# Substitutions in a minibinder against profilin

The surface of profilin covered here consists of its N-terminal and C-terminal helices and nearby loops, and it mixes hydrophobic side chains with charged groups and exposed backbone. A 63-residue minibinder lies across it with two helices.

Target sequence: MSHLQNLLLDTLLGTKHVDSAALIKLQERSLCVASPGFSMMPHDIRTLVNGFAKNPLQTRREGLYFKEKDYKCIRADDYSLYAKNENTGVVVVKTHLYLLVATYIEGMYPSVCVEATEKLGEYLRRKGN

Starting binder: NRRRFEREFRRYRRDFLDAFIRFFEAFGFDDEDPDEEEVRRHRGIAAEAQRGFYEAEDRLSRA

Structure prediction before any mutation:
Amino acid sequence: MSHLQNLLLDTLLGTKHVDSAALIKLQERSLCVASPGFSMMPHDIRTLVNGFAKNPLQTRREGLYFKEKDYKCIRADDYSLYAKNENTGVVVVKTHLYLLVATYIEGMYPSVCVEATEKLGEYLRRKGN
Amino acid sequence: NRRRFEREFRRYRRDFLDAFIRFFEAFGFDDEDPDEEEVRRHRGIAAEAQRGFYEAEDRLSRA
């Protein structure tokens, strides 16, 4: 399990359009695995989890304060949360057991980051994760 | 034709991600030892798809 989790994150990084990635355990509200150098405080994890607890319109109005930056919410629904601050962004996909988190920075294509994160999230959901 | 290169880029992106998912399936989530030959085969296919994706991106960036 943990080895495959690292392979999933490495695949995201291998797109060249993901700067950092992580897998969060929803039930425990804890970091499961993260790409090198990517850290989150407990309040950052709560922010991402709570972003799915609100209705989508409320999440879009409030935005997302994550890792000391105010992100404008671009999309929020039951399974996806995209937010950006200038040329950086956060993509979060909810599965049965996890949040799959990916970030991008200036020079990266957000559309690649989004598609890769959603596709791997769909794979996890299909496997019952 | 920039529109053609955009369509190619999206196709190669999808193929790359699909190839890695098949590689994950060969590697497996469960505790069973994977078939090393099958894992190696799918890893190679995924690496080829990744190279194609990078090349498609390069073509698009020059369009």

None of these binders has been made or assayed, so structures and outcomes alike are computed. Every substitution is in the binder, and each variant is compared with the baseline, the best design so far.

## Variant 1

Binder Phe24 contacts target Leu4, Leu7, Leu8, Thr11 and Tyr123, while Phe27, Phe53 and Tyr54 meet target His3, Thr15 and Gly14/Lys16, respectively. Might a variant with Phe24Met, Phe27Val, Phe53Met and Tyr54Asn bind more poorly?

Yes, far poorer binding is expected, and no reliable complex emerges. Losing these rings probably costs packing, but no single substitution can be blamed.

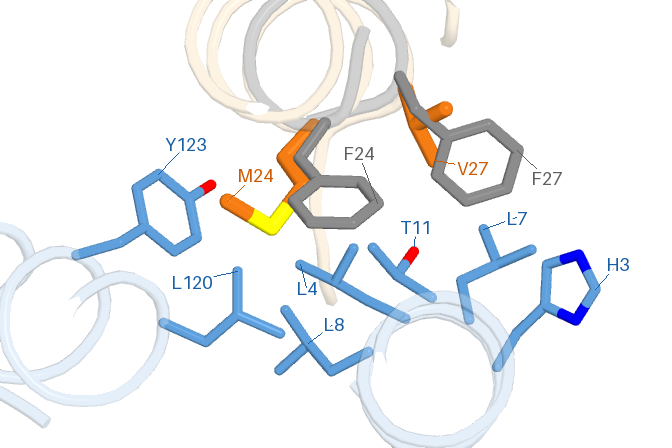
Phe24Met and Phe27Val overlaid on the baseline pose near target His3, Leu7 and Tyr123, with old side chains gray, new ones orange and target residues blue. Dashes in these pictures mark polar contacts in a single prediction; some don't hold up in repeat predictions, and the text doesn't count them.

## Variant 2

Binder Phe16 rests against target Thr15. Does Phe16Thr make the binder stickier?

No, it is predicted to be much less sticky, and its placement becomes uncertain. Threonine is probably too short to replace the ring, and it favors helices less.

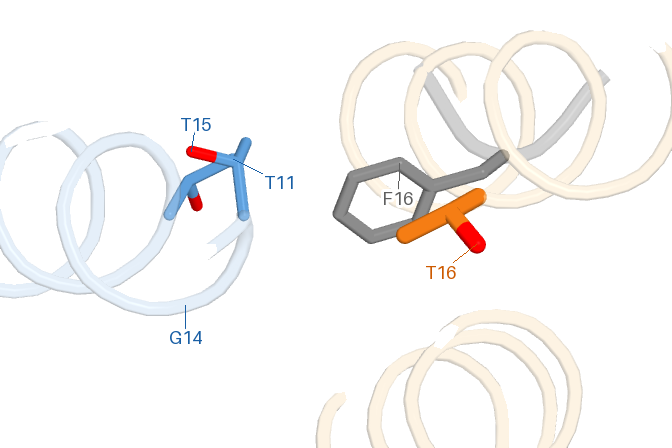
Phe16Thr beside target Thr11, Gly14 and Thr15.

## Variant 3

Binder Phe9 covers target Tyr109 and Val112, Arg13 forms a salt bridge with target Glu115, and Phe16 and Phe27 touch target Thr15 and His3. Do Phe9Ile, Arg13Lys, Phe16Ile and Phe27Val damage the interface?

Yes, predicted binding suffers badly, leaving no dependable structure. Lysine keeps the charge, so lost aromatic packing is a plausible, though unisolated, cause.

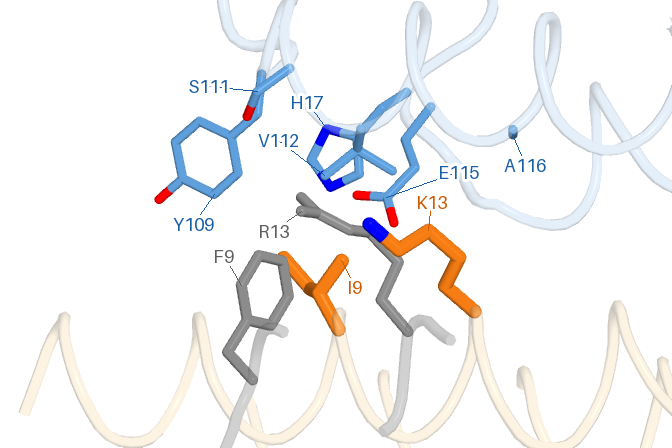
Arg13Lys and Phe9Ile near target Tyr109, Val112 and Glu115.

## Variant 4

Binder Phe24 nestles among target Leu4, Leu7, Leu8, Thr11 and Tyr123. How would binding shift with Phe24Ile?

It is predicted to weaken. Isoleucine keeps the other contacts but loses target Thr11, suggesting that it underfills the site. New packing of binder Phe16 and Glu25 against target Gly14 and Tyr123 does not compensate.

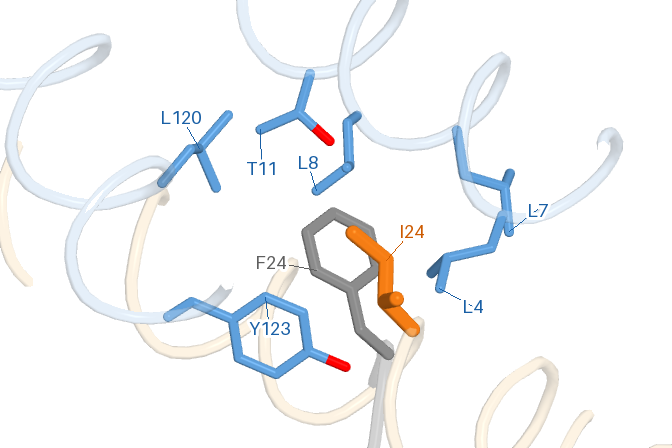
Phe24Ile among target Leu4, Leu7, Leu8, Thr11 and Tyr123.

## Variant 5

Binder Arg13 and Leu17 lie along the target helix from Val112 to Lys119, while Phe53 and Tyr54 cover target Gly14 to Lys16. In which direction do Arg13Leu, Leu17Phe, Phe53Met and Tyr54Gly move binding?

Steeply downward: modelled binding deteriorates, with no settled arrangement. Glycine may loosen the second helix and phenylalanine may crowd the interface, but the effects cannot be separated.

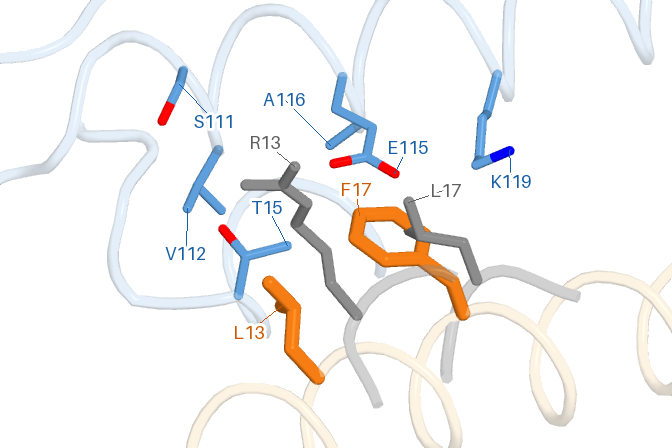
Leu17Phe and Arg13Leu facing target Val112, Glu115, Ala116 and Lys119.

## Variant 6

Gln50, on the binder's second helix, hydrogen-bonds to the backbone of target Gly14. Does Gln50Tyr outperform the baseline?

No, it is predicted to underperform severely, and it cannot be placed reliably. A bulky ring may fit poorly where a slender amide approaches the backbone.

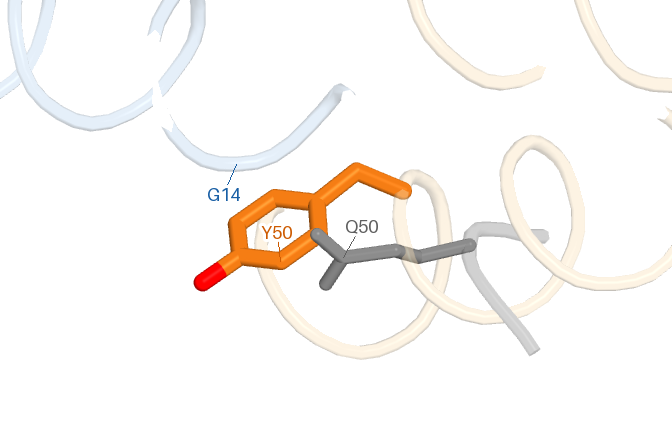
Gln50Tyr beside target Gly14.

## Variant 7

Binder Tyr54 hydrogen-bonds to the target's Gly14 backbone and leans on its Lys16. Might Tyr54Trp bind more poorly?

Yes, much poorer binding is expected, with no trustworthy geometry. Tryptophan is larger and lacks the hydroxyl, so it probably cannot reproduce that bond.

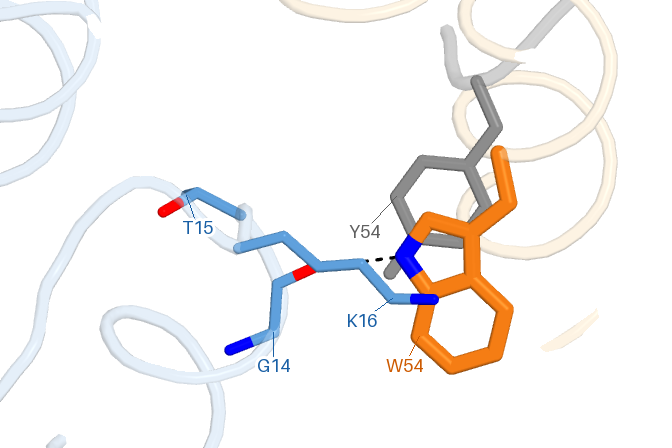
Tyr54Trp near target Gly14, Thr15 and Lys16.

## Variant 8

Phe27, at the end of the binder's first helix, presses against target His3. Does Phe27Val make the binder stickier?

Yes, it is predicted to be far stickier and becomes the baseline. Valine only grazes target His3 and Leu7, so added contact does not explain the gain; perhaps the ring crowds this edge. Other substitutions apparently mask the benefit in variants 1 and 3.

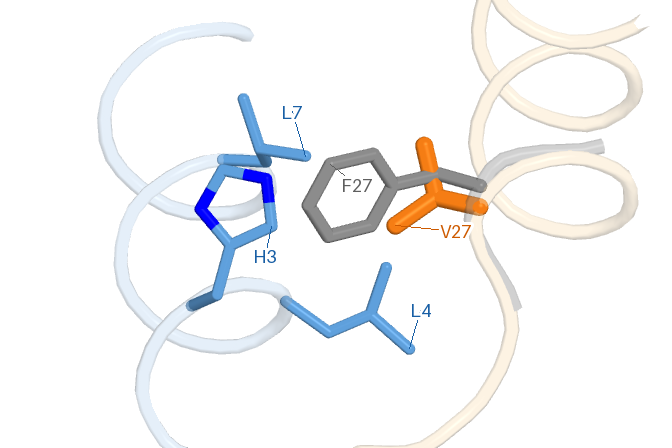
Phe27Val near target His3, Leu4 and Leu7.

## Variant 9

With Val27 in place, binder Phe24 still spans the target's N-terminal leucines, Thr11 and Tyr123. Does Phe24Ile damage this interface?

Yes, computed binding suffers again. The contacts shift as in variant 4, including the loss of target Thr11, which supports a need for the ring's reach.

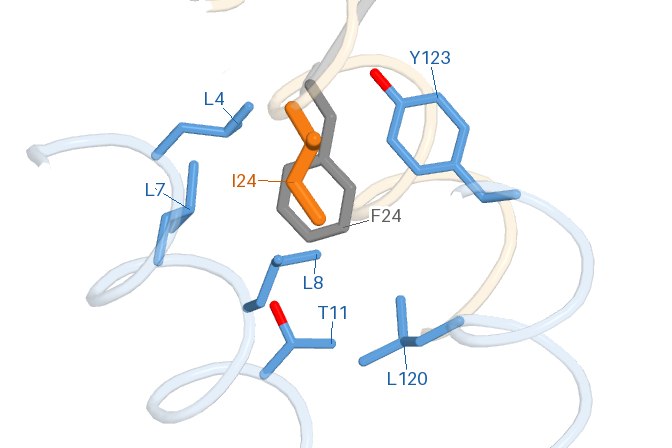
Phe24Ile facing target Leu4, Leu8, Thr11 and Tyr123.

## Variant 10

Binder Phe9 sits against target Tyr109 and Val112. How would binding shift with Phe9Leu?

It is expected to weaken. Leucine makes no lasting contact, and binder Arg13 and Leu17 lose packing against target Glu115, although Phe16 gains target Gly14. The ring probably anchors this end of the helix.

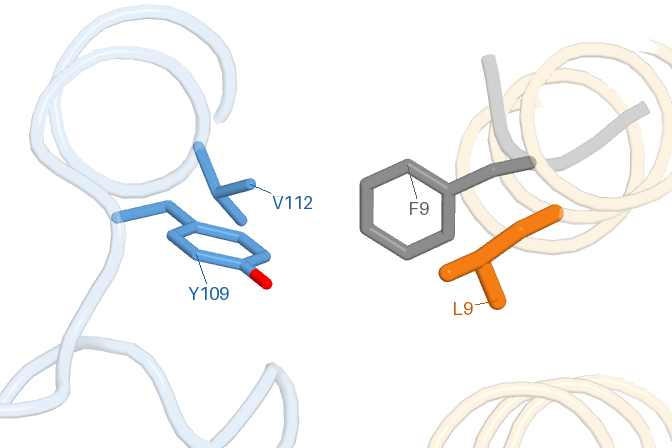
Phe9Leu beside target Tyr109 and Val112.

## Variant 11

In this baseline, binder Gln50 only brushes target Gly14. Which way does Gln50His move binding?

Sharply downward in the prediction, with no convincing complex. So light a contact hardly explains the loss, although both histidine and tyrosine suggest that rings fit poorly here.

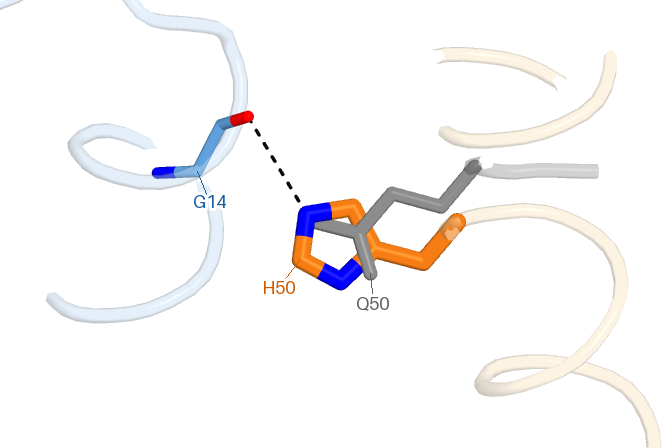
Gln50His beside target Gly14.

## Variant 12

Binder Arg13 pairs with target Glu115, Phe16 and Phe23 touch target Thr15 and Leu7, and loop residue Gly28 skims target Leu4. Does combining Arg13His, Phe16Tyr, Phe23Ile and Gly28Met outperform the baseline?

No, predicted binding falls far below it. His13 replaces the salt bridge with a hydrogen bond, Tyr16 bonds to the target's Thr11 backbone, Ile23 scarcely reaches target Leu7, and Met28 contacts target Met1, Leu4, Tyr123 and Lys127. Meanwhile, binder Phe9, Leu17 and Ile21 lose target Tyr109, Glu115 and Leu120, respectively. The new contacts may come at the expense of established packing.

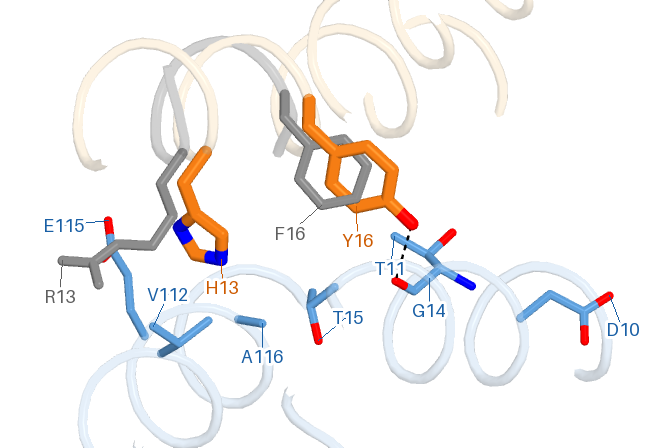
Arg13His and Phe16Tyr near target Thr11, Gly14, Val112 and Glu115.

## Variant 13

Binder Phe53 covers target Thr15. Might Phe53Thr bind more poorly?

Yes, far poorer binding is expected, and the binder's position is unresolved. Threonine likely gives up hydrophobic coverage, while its branching near the backbone may strain the helix.

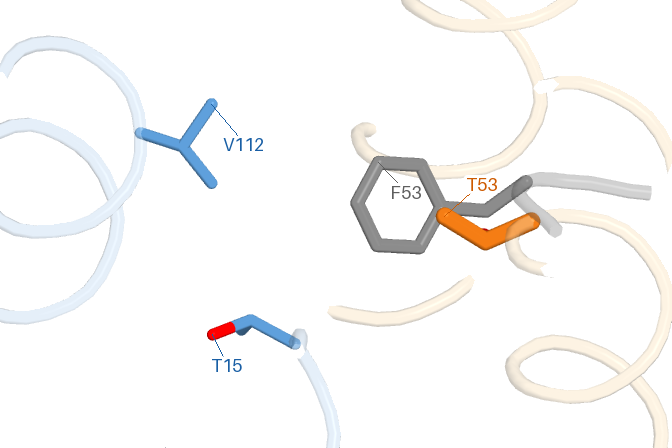
Phe53Thr near target Thr15 and Val112.

## Variant 14

Binder Phe23 lies against target Leu7. Does Phe23Leu make the binder stickier?

Yes, it is modelled as stickier and joins Val27 in the baseline. Leucine keeps that contact, while binder Phe29 loses target Met1. The contacts offer no clear explanation, though leucine's preference for helices may help.

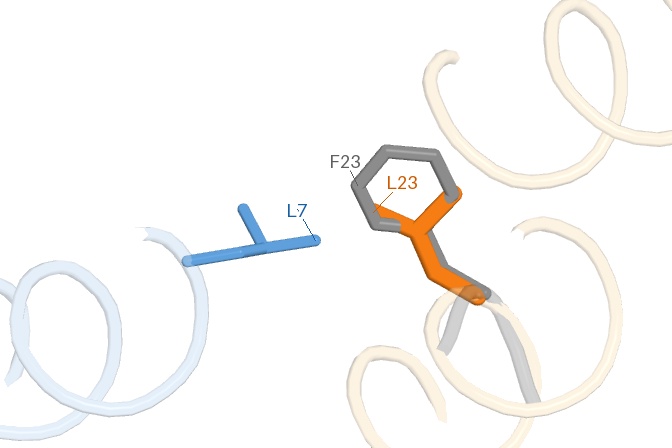
Phe23Leu beside target Leu7.

## Variant 15

Binder Leu17 touches target Glu115, Ala116 and Lys119, Leu23 and Phe24 meet the target's leucine patch, and Glu25 pairs with target Arg126. Do Leu17Asp, Leu23Lys, Phe24Pro and Glu25Gln damage the interface?

Yes, predicted binding suffers greatly, and no credible complex remains. Proline probably disrupts the helix, and charges likely suit these packing sites poorly, but individual contributions are unknown.

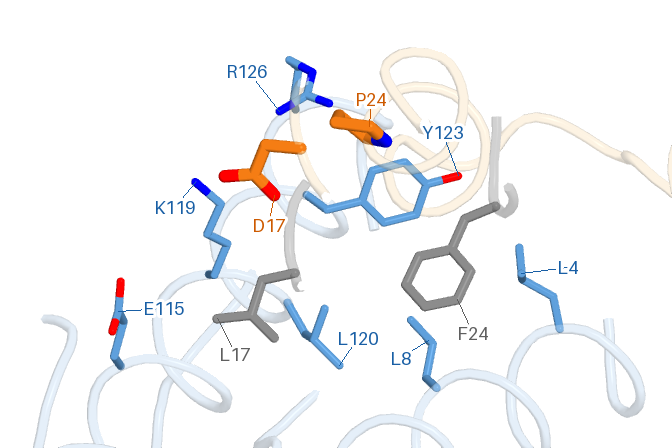
Phe24Pro and Leu17Asp overlaid on the baseline pose near target Leu4, Glu115, Lys119 and Tyr123.

## Variant 16

Binder Phe53 still rests on target Thr15. How would binding shift with Phe53Ala?

It is predicted to weaken. Alanine holds no persistent contact, although binder Phe16 picks up target Gly14. As with threonine, lost coverage is the likely cost; alanine's ease in helices may soften it.

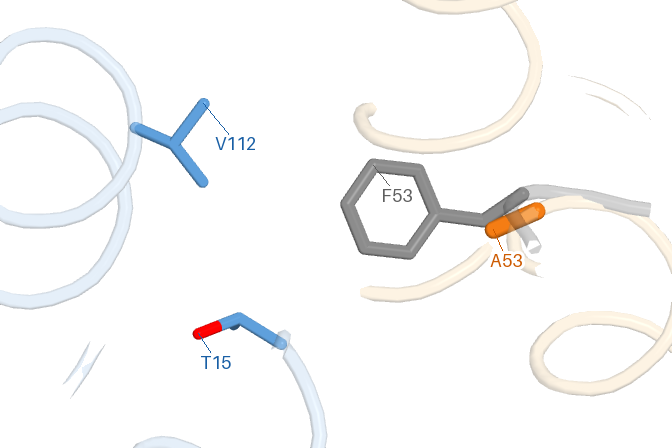
Phe53Ala near target Thr15 and Val112.

## Variant 17

Binder Arg13 engages target Val112 and Glu115, and Phe20 touches target Thr11, while binder Tyr12 and Ser61 have no stable target partners. Which way do Tyr12Ala, Arg13Leu, Phe20Ala and Ser61Arg move binding?

Upward: predicted binding improves, and all four are kept. Leu13 retains the packing without the salt bridge, Ala20 still meets target Thr11, Ala12 stays unengaged, and Arg61 grazes target His17, Gly107 and Tyr109. Binder Arg10 and Gln50 gain hydrogen bonds to target Ser111 and the Gly14 backbone, and Phe16 reaches target Thr11. Smaller side chains may let the helices settle better, but no substitution earns the credit alone.

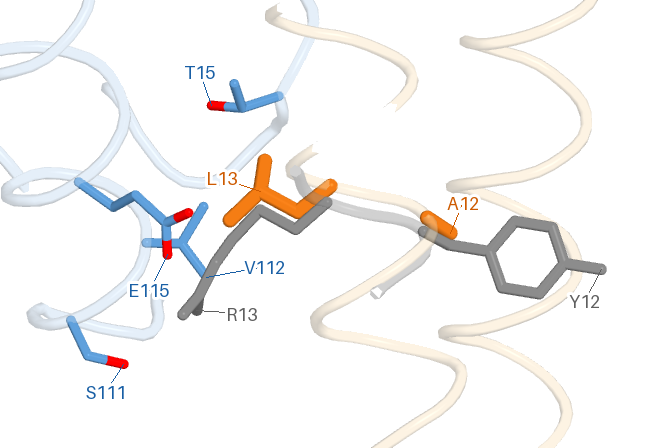
Arg13Leu and Tyr12Ala with target Ser111, Val112 and Glu115.

## What profilin wants from a binder

Variant 17 is the best overall and is predicted to bind far better than the start. It carries Tyr12Ala, Arg13Leu, Phe20Ala, Phe23Leu, Phe27Val and Ser61Arg.

Final binder: NRRRFEREFRRALRDFLDAAIRLFEAVGFDDEDPDEEEVRRHRGIAAEAQRGFYEAEDRLRRA

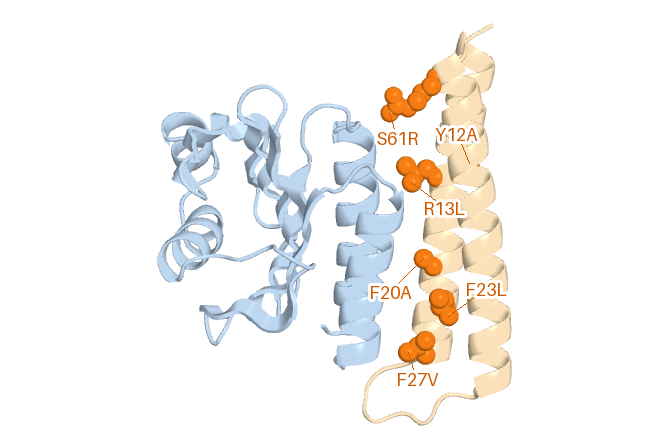
The final complex, with profilin pale blue, the binder pale orange and side chains that differ from the start as orange spheres.

The predictions favor phenylalanine at four binder positions: 9 against target Tyr109 and Val112, 16 and 53 around target Thr11 and Thr15, and 24 between the target's terminal helices. They also favor binder Gln50 and Tyr54, whose polar tips reach the target's Gly14 backbone. Binder Leu17, Ile21 and Phe29 add hydrophobic packing, and Asp18 pairs with target Lys119, though none is varied alone.

Near target His3 and Leu7, the models prefer smaller aliphatic side chains, binder Leu23 and especially Val27. The salt bridge from binder position 13 appears dispensable in the final combination. The predictions argue against shrinking the four anchoring phenylalanines, putting a ring at position 50, or exchanging Tyr54 for tryptophan.